# Design review: a minibinder against a Rieske domain

A loop histidine, set between an isoleucine and an arginine, marks this site on the target, a Rieske domain-containing protein from Gammaproteobacteria. The binder is a 68-residue helical miniprotein.

Target sequence: MPKYSVGSVNDIPPGQRKVTKVEGNKVIVFHLDSGFFATEASCPHLRLPLGKGDMLDGDVLQCPIHRAKFCVKTGDVKQWACFPPGIQLLNVVRGAKALKTYPVHIENDEVFVEF

Starting binder sequence: SFDDDEELFEMVKKEAREFLKRYFKNPEKLPEAIVILAITLIYEAIMEGKEFTPEMFEERYRVYKALQ

Structure prediction before any mutation:
């Protein structure tokens, strides 16, 4: 699979993230204690932007709109959309869907994302 | 164009605010939940290729009020 540079490891200090566009895809690259991880930048619920979401427990990204929670390492749904009250009616037709993740490779202090 | 999720989100927020001004007397005092409800319904309409209508909001607002 092709891989694309998203910058230097030094551009994303520990605990930080970078939202960037690579080959027409908007991705978020996270520098966690356990390494670098990359996800899609849009929530799988309704494609709302995730970039400004809170990070919980070191590796769980919360959608700032509907408060869905995802593990950024695996894409696993930790909590499906739960805000505002009554969102459950929409959830009948929009079931839980994992956050898309991408392999990250570090080569000579450069961060690559594989698509 | 709208290939940027953030541009789409800003447009939808603006549309939601304009709708809420017409529907509520004091829209600036609305709970975050009501603003997010309007945003959600406009996004849903866009994703389904439908026009957003006040009736869509009224149905979900009724559910919201019942849960309070």
């Amino acid at each position: 699979m092709p891989k694309y540079s998203v910058g230097s490891v030094n551009d994303i200090p520990p605990g930080q993230r970078k939202v960037t566009k690579v080959e027409g895809n908007k991705v978020i690259v996270f520098h966690l204690d356990s390494g670098f991880f990359a996800t899609e930048a849009s929530c799988p619920h309704l494609r709302l932007p995730l970039g400004k979401g809170d990070m919980l427990d070191g590796d769980v990204l919360q959608c700032p709109i509907h408060r869905a929670k995802f593990c950024v390492k695996t894409g696993d749904v930790k909590q499906w959309a739960c805000f505002p009250p009554g969102i459950q009616l929409l959830n009948v037709v929009r079931g839980a869907k994992a956050l898309k993740t991408y392999p990250v490779h570090i080569e000579n202090d450069e961060v690559f994302v594989e698509f | 164009s709208f290939d940027d999720d953030e541009e789409l989100f800003e447009m939808v927020k603006k549309e939601a605010r304009e709708f809420l001004k017409r529907y509520f007397k004091n829209p600036e005092k609305l709970p975050e939940a009501i603003v997010i409800l309007a945003i959600t319904l406009i996004y849903e309409a866009i994703m389904e290729g439908k026009e957003f209508t006040p009736e869509m909001f009224e149905e979900r607002y009724r559910v919201y009020k019942a849960l309070q």

Nothing here is measured in a laboratory: every structure and every outcome is a computed prediction. Each candidate mutates the parent, the best binder so far, and replaces it only if predicted to bind better.

## 1. F9→M

In the binder's first helix, F9 rests against target L48, P49 and I65. Methionine here is predicted to impair binding. The candidate has no reliable placement on the target; a flexible chain may cover this hydrophobic patch less well than a flat ring.

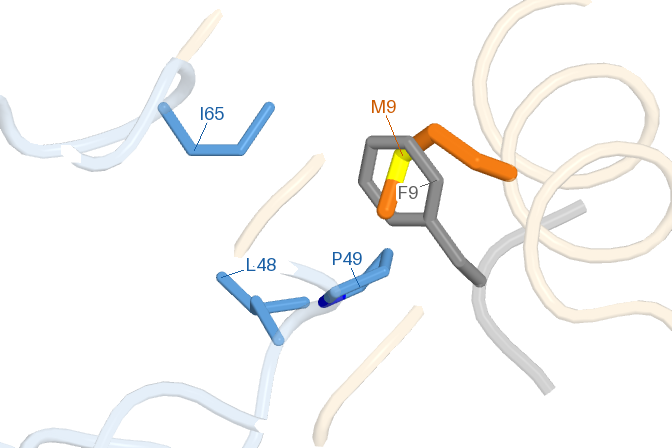
F9→M beside target L48, P49 and I65, with the old side chain gray, the new one orange and target residues blue. Throughout, dashed lines are the polar contacts of just the one model drawn; the discussion ignores those that don't recur across predictions.

## 2. D4→E + E32→Q + I36→G + L37→I

Binder D4 and E32 form salt bridges with target K26 and R67, respectively. In helix 2, I36 lies against target I65, F83 and P84, and L37 grazes that proline. Predicted binding is reduced, and the docking becomes uncertain. Losing the I36 side chain or the E32 charge could explain this, but the effects cannot be separated.

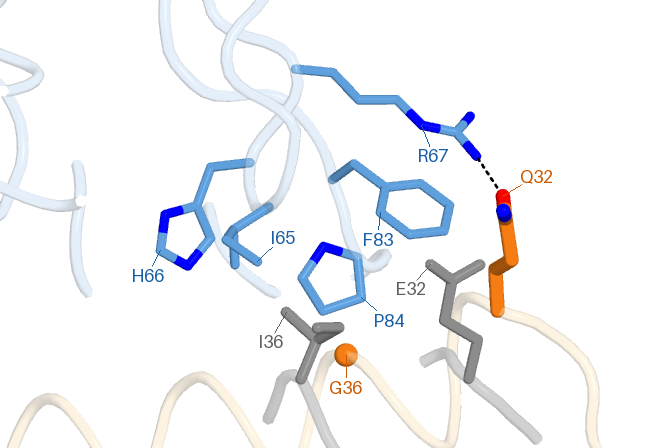
I36→G and E32→Q with target I65, H66, R67, F83 and P84.

## 3. T40→Y

T40, in binder helix 2, touches the site's histidine, H66, and hydrogen-bonds to it. With tyrosine, the modelled interface deteriorates and no dependable pose emerges. The ring probably needs more room than threonine and carries its hydroxyl too far out to keep the bond.

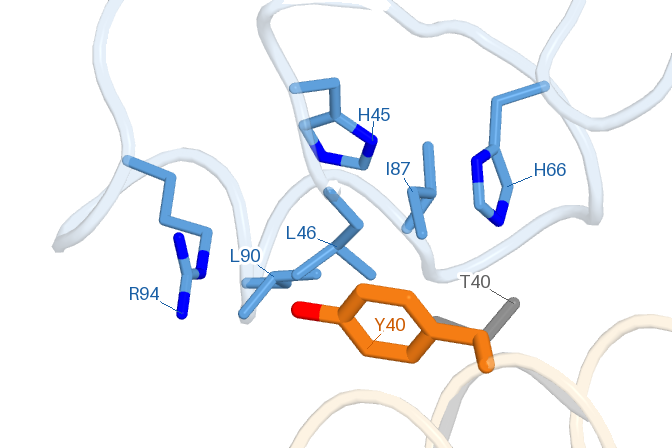
T40→Y laid onto the parent's pose, near target H45, L46, H66 and L90.

## 4. E6→L

Binder E6, in helix 1, pairs with target K26 and leans on target P49. The mutation is predicted to be deleterious. New contacts cannot be assigned with confidence, but leucine cannot form a salt bridge, which suggests that the charge facing the lysine matters.

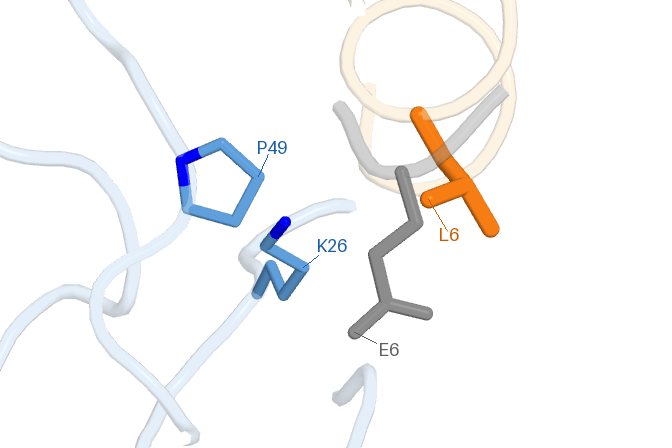
E6→L with target K26 and P49.

## 5. Y43→L

Y43 extends from binder helix 2 to target L48. Predicted binding is essentially unchanged, so the parent stays. The leucine meets target L46 as well as L48. Binder D5 and M47 gain contact with target R47 and L46, respectively, while binder E32 leaves target F83. The aromatic ring appears dispensable here.

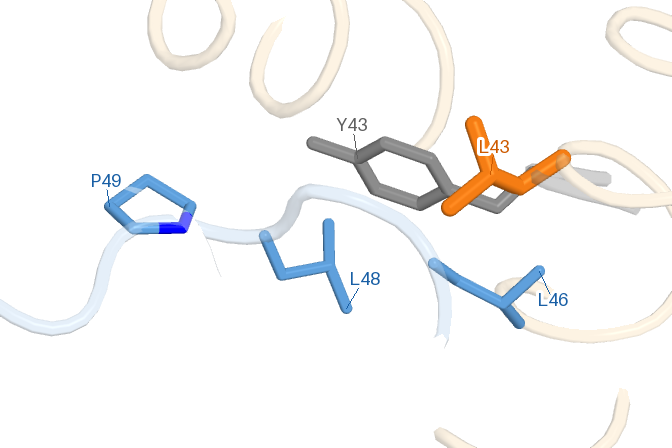
Y43→L with target L46, L48 and P49.

## 6. D5→V + I36→L + Y43→W + Y64→L

In the parent, D5 hydrogen-bonds to target S42, I36 contacts target I65, F83 and P84, Y43 meets target L48, and Y64 in helix 3 covers target P85. This candidate is predicted to bind worse and finds no convincing pose. A lost hydrogen bond or any of the reshaped hydrophobic side chains could be responsible.

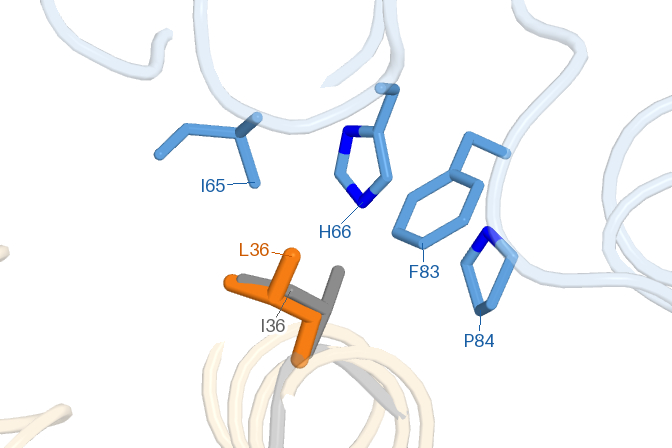
I36→L superimposed on the parent's pose, with target I65, H66, F83 and P84.

## 7. Y43→N + E44→L

These neighbours sit in binder helix 2, Y43 against target L48 and E44 just within reach of target L90. The modelled interface improves, and both mutations are carried forward.

N43 hydrogen-bonds to the backbone of target L46, L44 brushes target L46 and R94, and binder M47 settles onto target L46. Loops often leave backbone groups available to a short amide, so the new bond is a plausible cause, although neither mutation is tested alone.

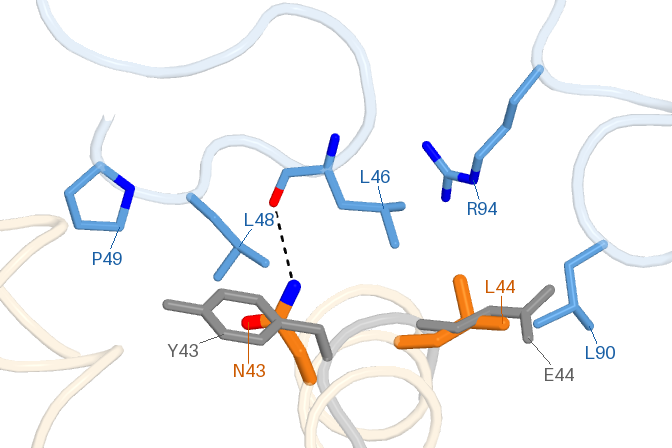
Y43→N + E44→L with target L46, L48, P49, L90 and R94.

## 8. F9→W

Tryptophan enlarges the binder ring that faces target L48, P49 and I65. Predicted binding is sharply reduced, with no trustworthy pose. Taken with the methionine result, this suggests that the patch selects for shape as well as hydrophobicity, and that a fused double ring is too bulky.

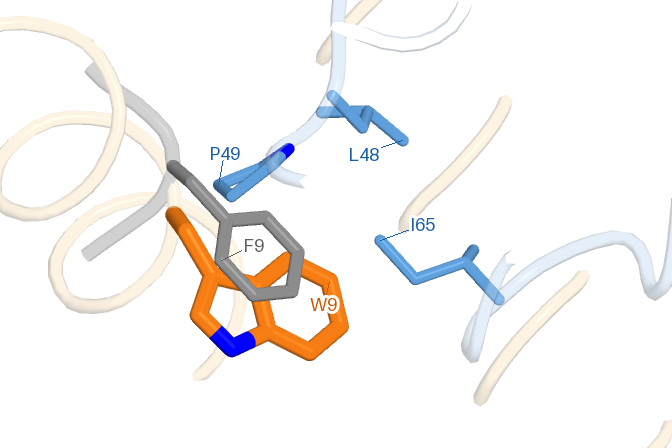
F9→W with target L48, P49 and I65.

## 9. F9→I + E32→L + T40→I + L67→M

Binder F9 covers the patch around target L48, E32 meets target R67 and F83, T40 bonds to target H66, and L67 rests on target P85. The combination is predicted to be strongly deleterious, and its placement is unresolved. It removes a ring, a charge and a hydroxyl from the interface at once, so no single loss can be blamed.

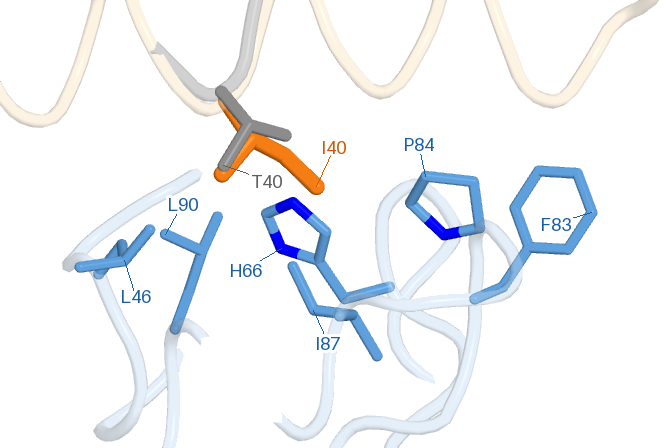
T40→I laid onto the parent's pose, among target L46, H66, F83, P84, I87 and L90.

## 10. L41→T

L41, in binder helix 2, only skims target L90. Threonine is predicted to impair binding. It makes no lasting target contact, while binder L37 gains one with target P84. These shifts explain little; threonine's weaker preference for helices may contribute.

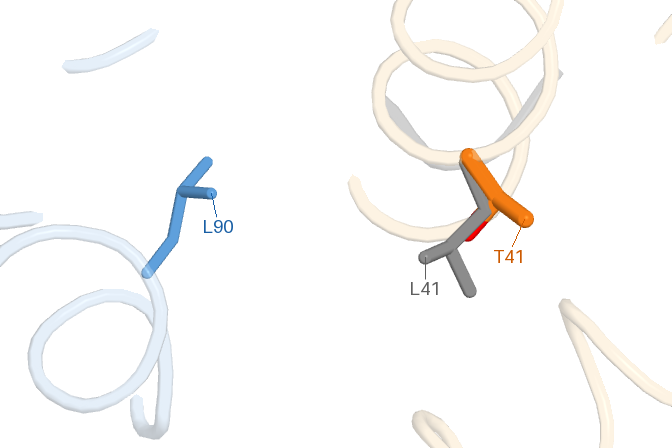
L41→T with target L90.

## 11. I36→W + N43→F

Binder I36 nestles against target I65, F83 and P84, and binder N43 holds the backbone of target L46. The modelled interface deteriorates severely, leaving no reliable pose. Phenylalanine cannot make the amide's hydrogen bond, and tryptophan may crowd the space that isoleucine fills; either or both could matter.

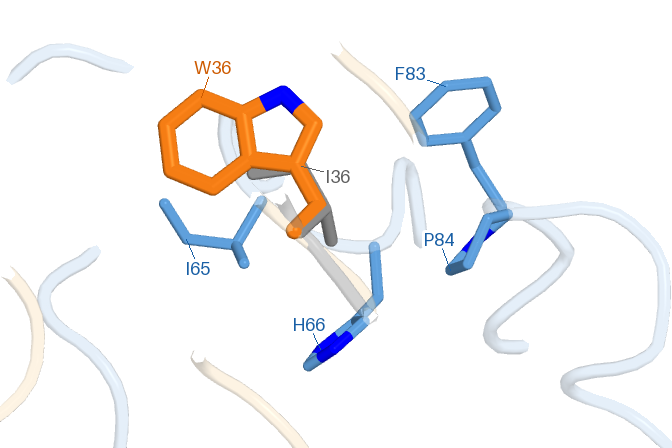
I36→W placed on the parent's pose, with target I65, H66, F83 and P84.

## 12. D3→E

D3, in the binder's N-terminal loop, has only marginal contact with target K21 in this parent. Glutamate is predicted to be beneficial and is kept. Its own contact with the lysine remains marginal, but binder D5 gains a salt bridge to target K26, and binder N43 now touches target L48. The benefit may therefore be indirect, through a small change in how the binder sits.

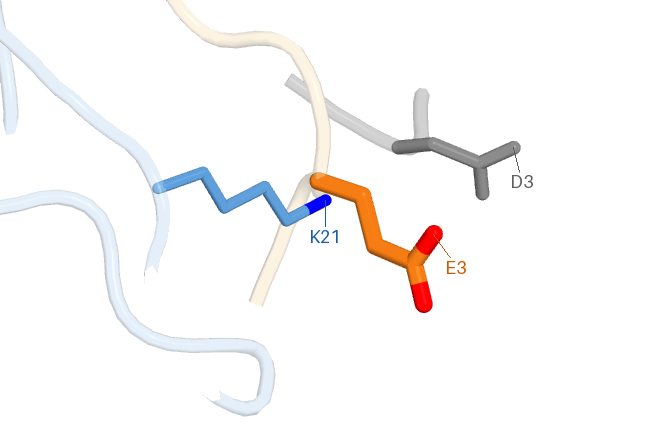
D3→E with target K21.

## 13. L67→A

Near the end of binder helix 3, L67 lies on target P85. The alanine candidate is predicted to bind much worse. A67 has no persistent target contact, and the interactions just gained by binder D5 and N43 disappear. In this parent, the leucine may help hold an orientation on which distant contacts depend.

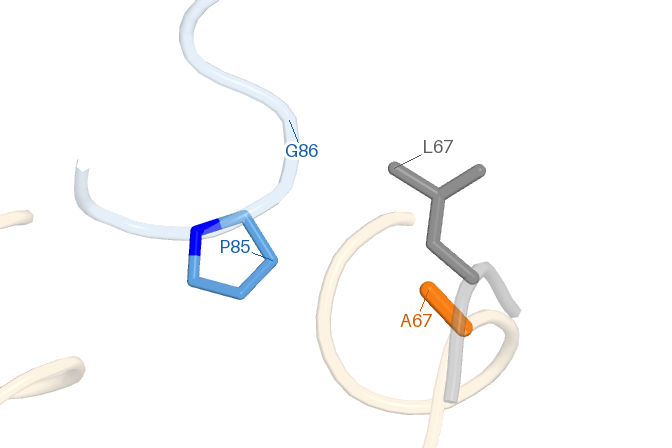
L67→A with target P85 and G86.

## 14. L8→R

L8, in binder helix 1, makes no consistent contact with the target. With arginine, predicted binding is greatly improved, and this candidate becomes the parent.

R8 hydrogen-bonds to the backbone of target R47. Binder D5 switches its salt bridge from target K26 to R47 and draws against target S42, while binder E48 pairs with target R94. Arginine's length and hydrogen-bond donors probably let it grip a loop that leucine cannot engage, next to the backbone already held by binder N43.

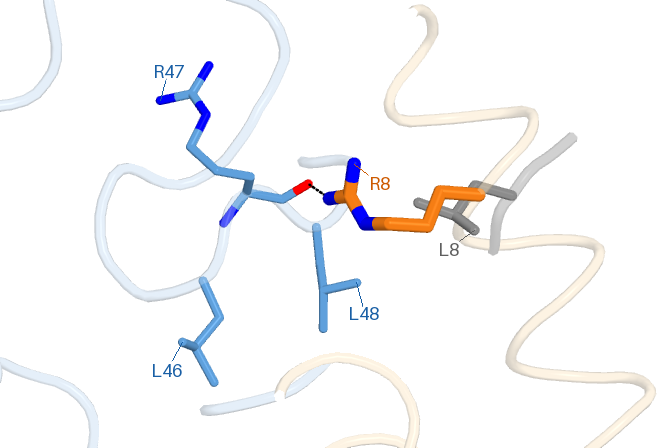
L8→R with target L46, R47 and L48.

## 15. E6→D + M11→Y + A33→G + R60→G

Binder E6 contacts target K26 and P49, forming a salt bridge with the lysine, while M11 has no regular target partner. A33 in helix 2 sits against target F83, and R60 in helix 3 grazes target L89. Together the mutations are predicted to improve binding, and all four are retained.

D6 keeps the salt bridge but leaves the proline. G33 lightly touches target F83 and P84, and neither Y11 nor G60 holds a target contact. Binder Y64 gains target P84, while binder E48 loses its pairing with target R94. Smaller side chains might let the binder approach the target's proline loop more closely, but the contacts single out no cause.

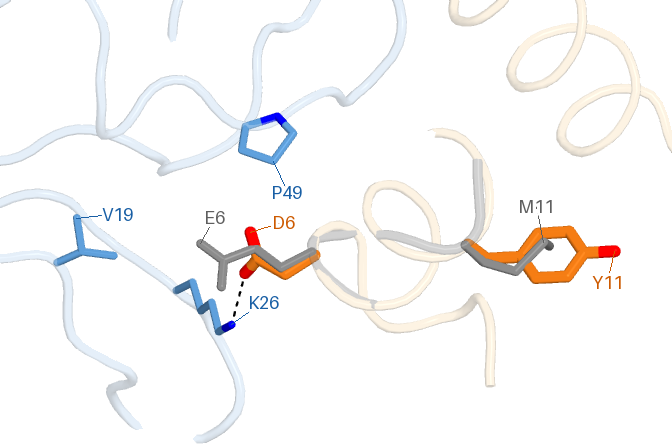
E6→D and M11→Y with target V19, K26 and P49.

## 16. D5→Y + F9→Y + L44→Y + L67→I

In the parent, D5 bonds to target S42 and R47, F9 covers target L48, P49 and I65, L44 skims target L46, L90 and R94, and L67 meets target P85. The set is predicted to be neutral and is not adopted.

Y5 lies against target K26, A41, S42 and P49, and Y44 against target L90, while Y9 and I67 keep their predecessors' partners. Binder D4 gains a salt bridge to target K26 as binder D6 loses its packing there. New nonpolar contact may offset the lost polar bonds of D5.

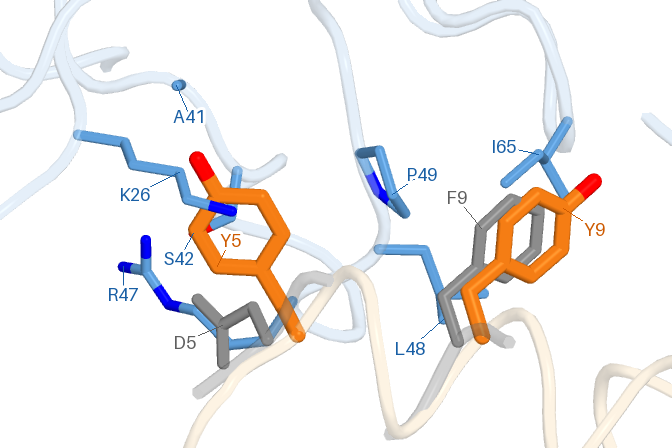
D5→Y and F9→Y with target K26, A41, S42, R47, L48, P49 and I65.

## 17. R8→W

Binder R8 hydrogen-bonds to the backbone of target R47. Tryptophan is predicted to impair binding substantially. W8 merely brushes target L48, binder D5 loses its packing with target S42 and its bridge to target R47, and binder D6 loosens against target K26. Bulk apparently cannot stand in for arginine's reach and bonding geometry.

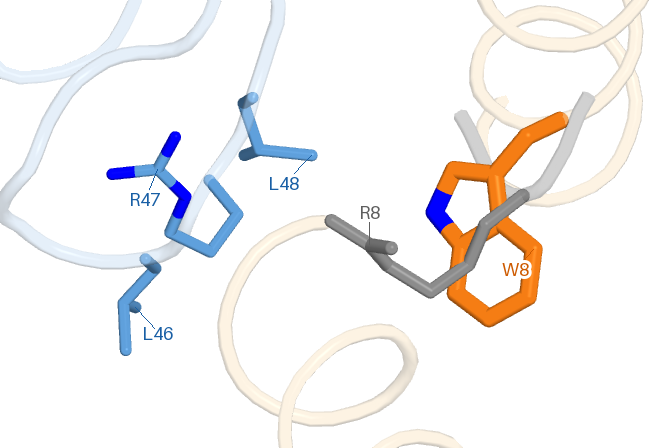
R8→W with target L46, R47 and L48.

## 18. L67→A

Binder L67 still rests on target P85, now in a parent carrying the mutations of candidates 14 and 15. Predicted binding is about unchanged, and the leucine stays. A67 keeps contact with the proline, while binder L44 gains target L46 and binder V63 gains target G86. The contrast with candidate 13 suggests that a binder better anchored elsewhere, perhaps through R8, depends less on this side chain.

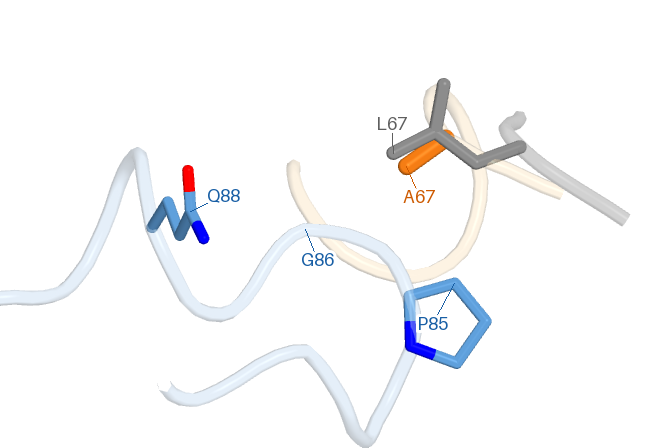
L67→A with target P85, G86 and Q88.

## 19. M47→D

M47, in binder helix 2, lies across target L46 and R47. With aspartate the modelled interface deteriorates, so methionine remains. D47 forms a salt bridge with target R94 and binder L44 gains target L90, but the methionine's contacts vanish and binder N43 leaves target L48. The new charge pair seems not to repay the lost nonpolar cover.

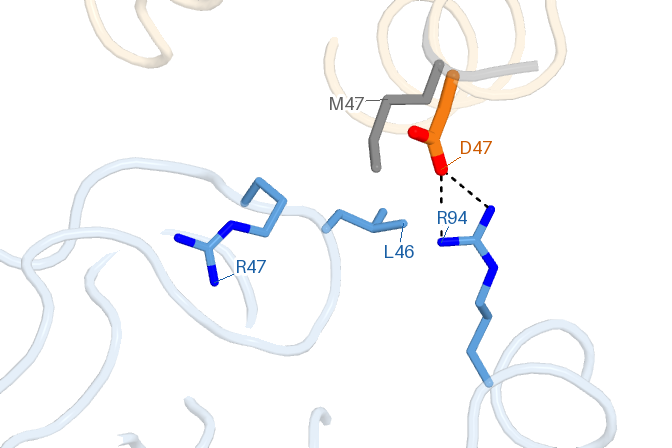
M47→D with target L46, R47 and R94.

## The resulting design

Candidate 15 is the best overall, with a confidently modelled interface and predicted binding far better than at the start. It carries D3→E + E6→D + L8→R + M11→Y + A33→G + Y43→N + E44→L + R60→G.

Final binder sequence: SFEDDDERFEYVKKEAREFLKRYFKNPEKLPEGIVILAITLINLAIMEGKEFTPEMFEEGYRVYKALQ

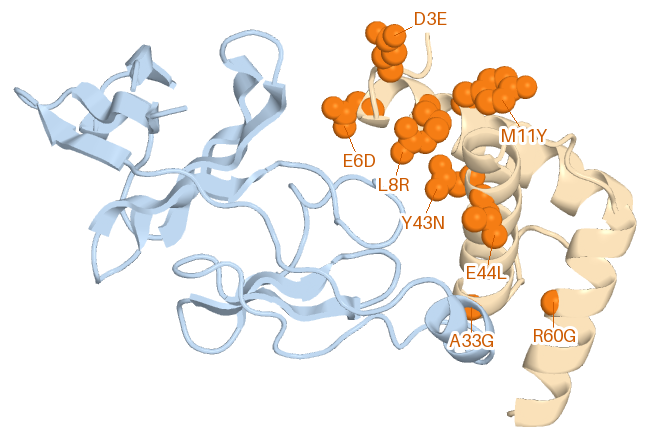
The final complex, with the target pale blue, the binder pale orange and side chains that differ from the start as orange spheres.

## What this target wants

The predictions favor hydrogen bonds to the backbone of target L46 and R47, supplied by a short amide at binder position 43 and an arginine at position 8. L8→R is the only mutation giving a large predicted gain. Around these bonds, they favor nonpolar cover from binder M47 and a single aromatic ring at position 9, facing target L48, P49 and I65.

They also favor an acid at binder position 6 for target K26, and a small hydroxyl side chain at position 40 for target H66. The best model adds binder D5 against target S42 and R47, E32 against target R67, and I36 against target I65, F83 and P84, though these positions are only mutated in combinations. Binder V63, Y64 and L67 provide hydrophobic contact with target P84, P85 and L89.

The predictions argue against tryptophan at binder position 8 or 9, methionine at 9, leucine at 6, tyrosine at 40, threonine at 41 and aspartate at 47. An added salt bridge does not guarantee a predicted gain, and trimming L67 is tolerated in one parent but costly in another, so a mutation needs reassessing when its parent changes.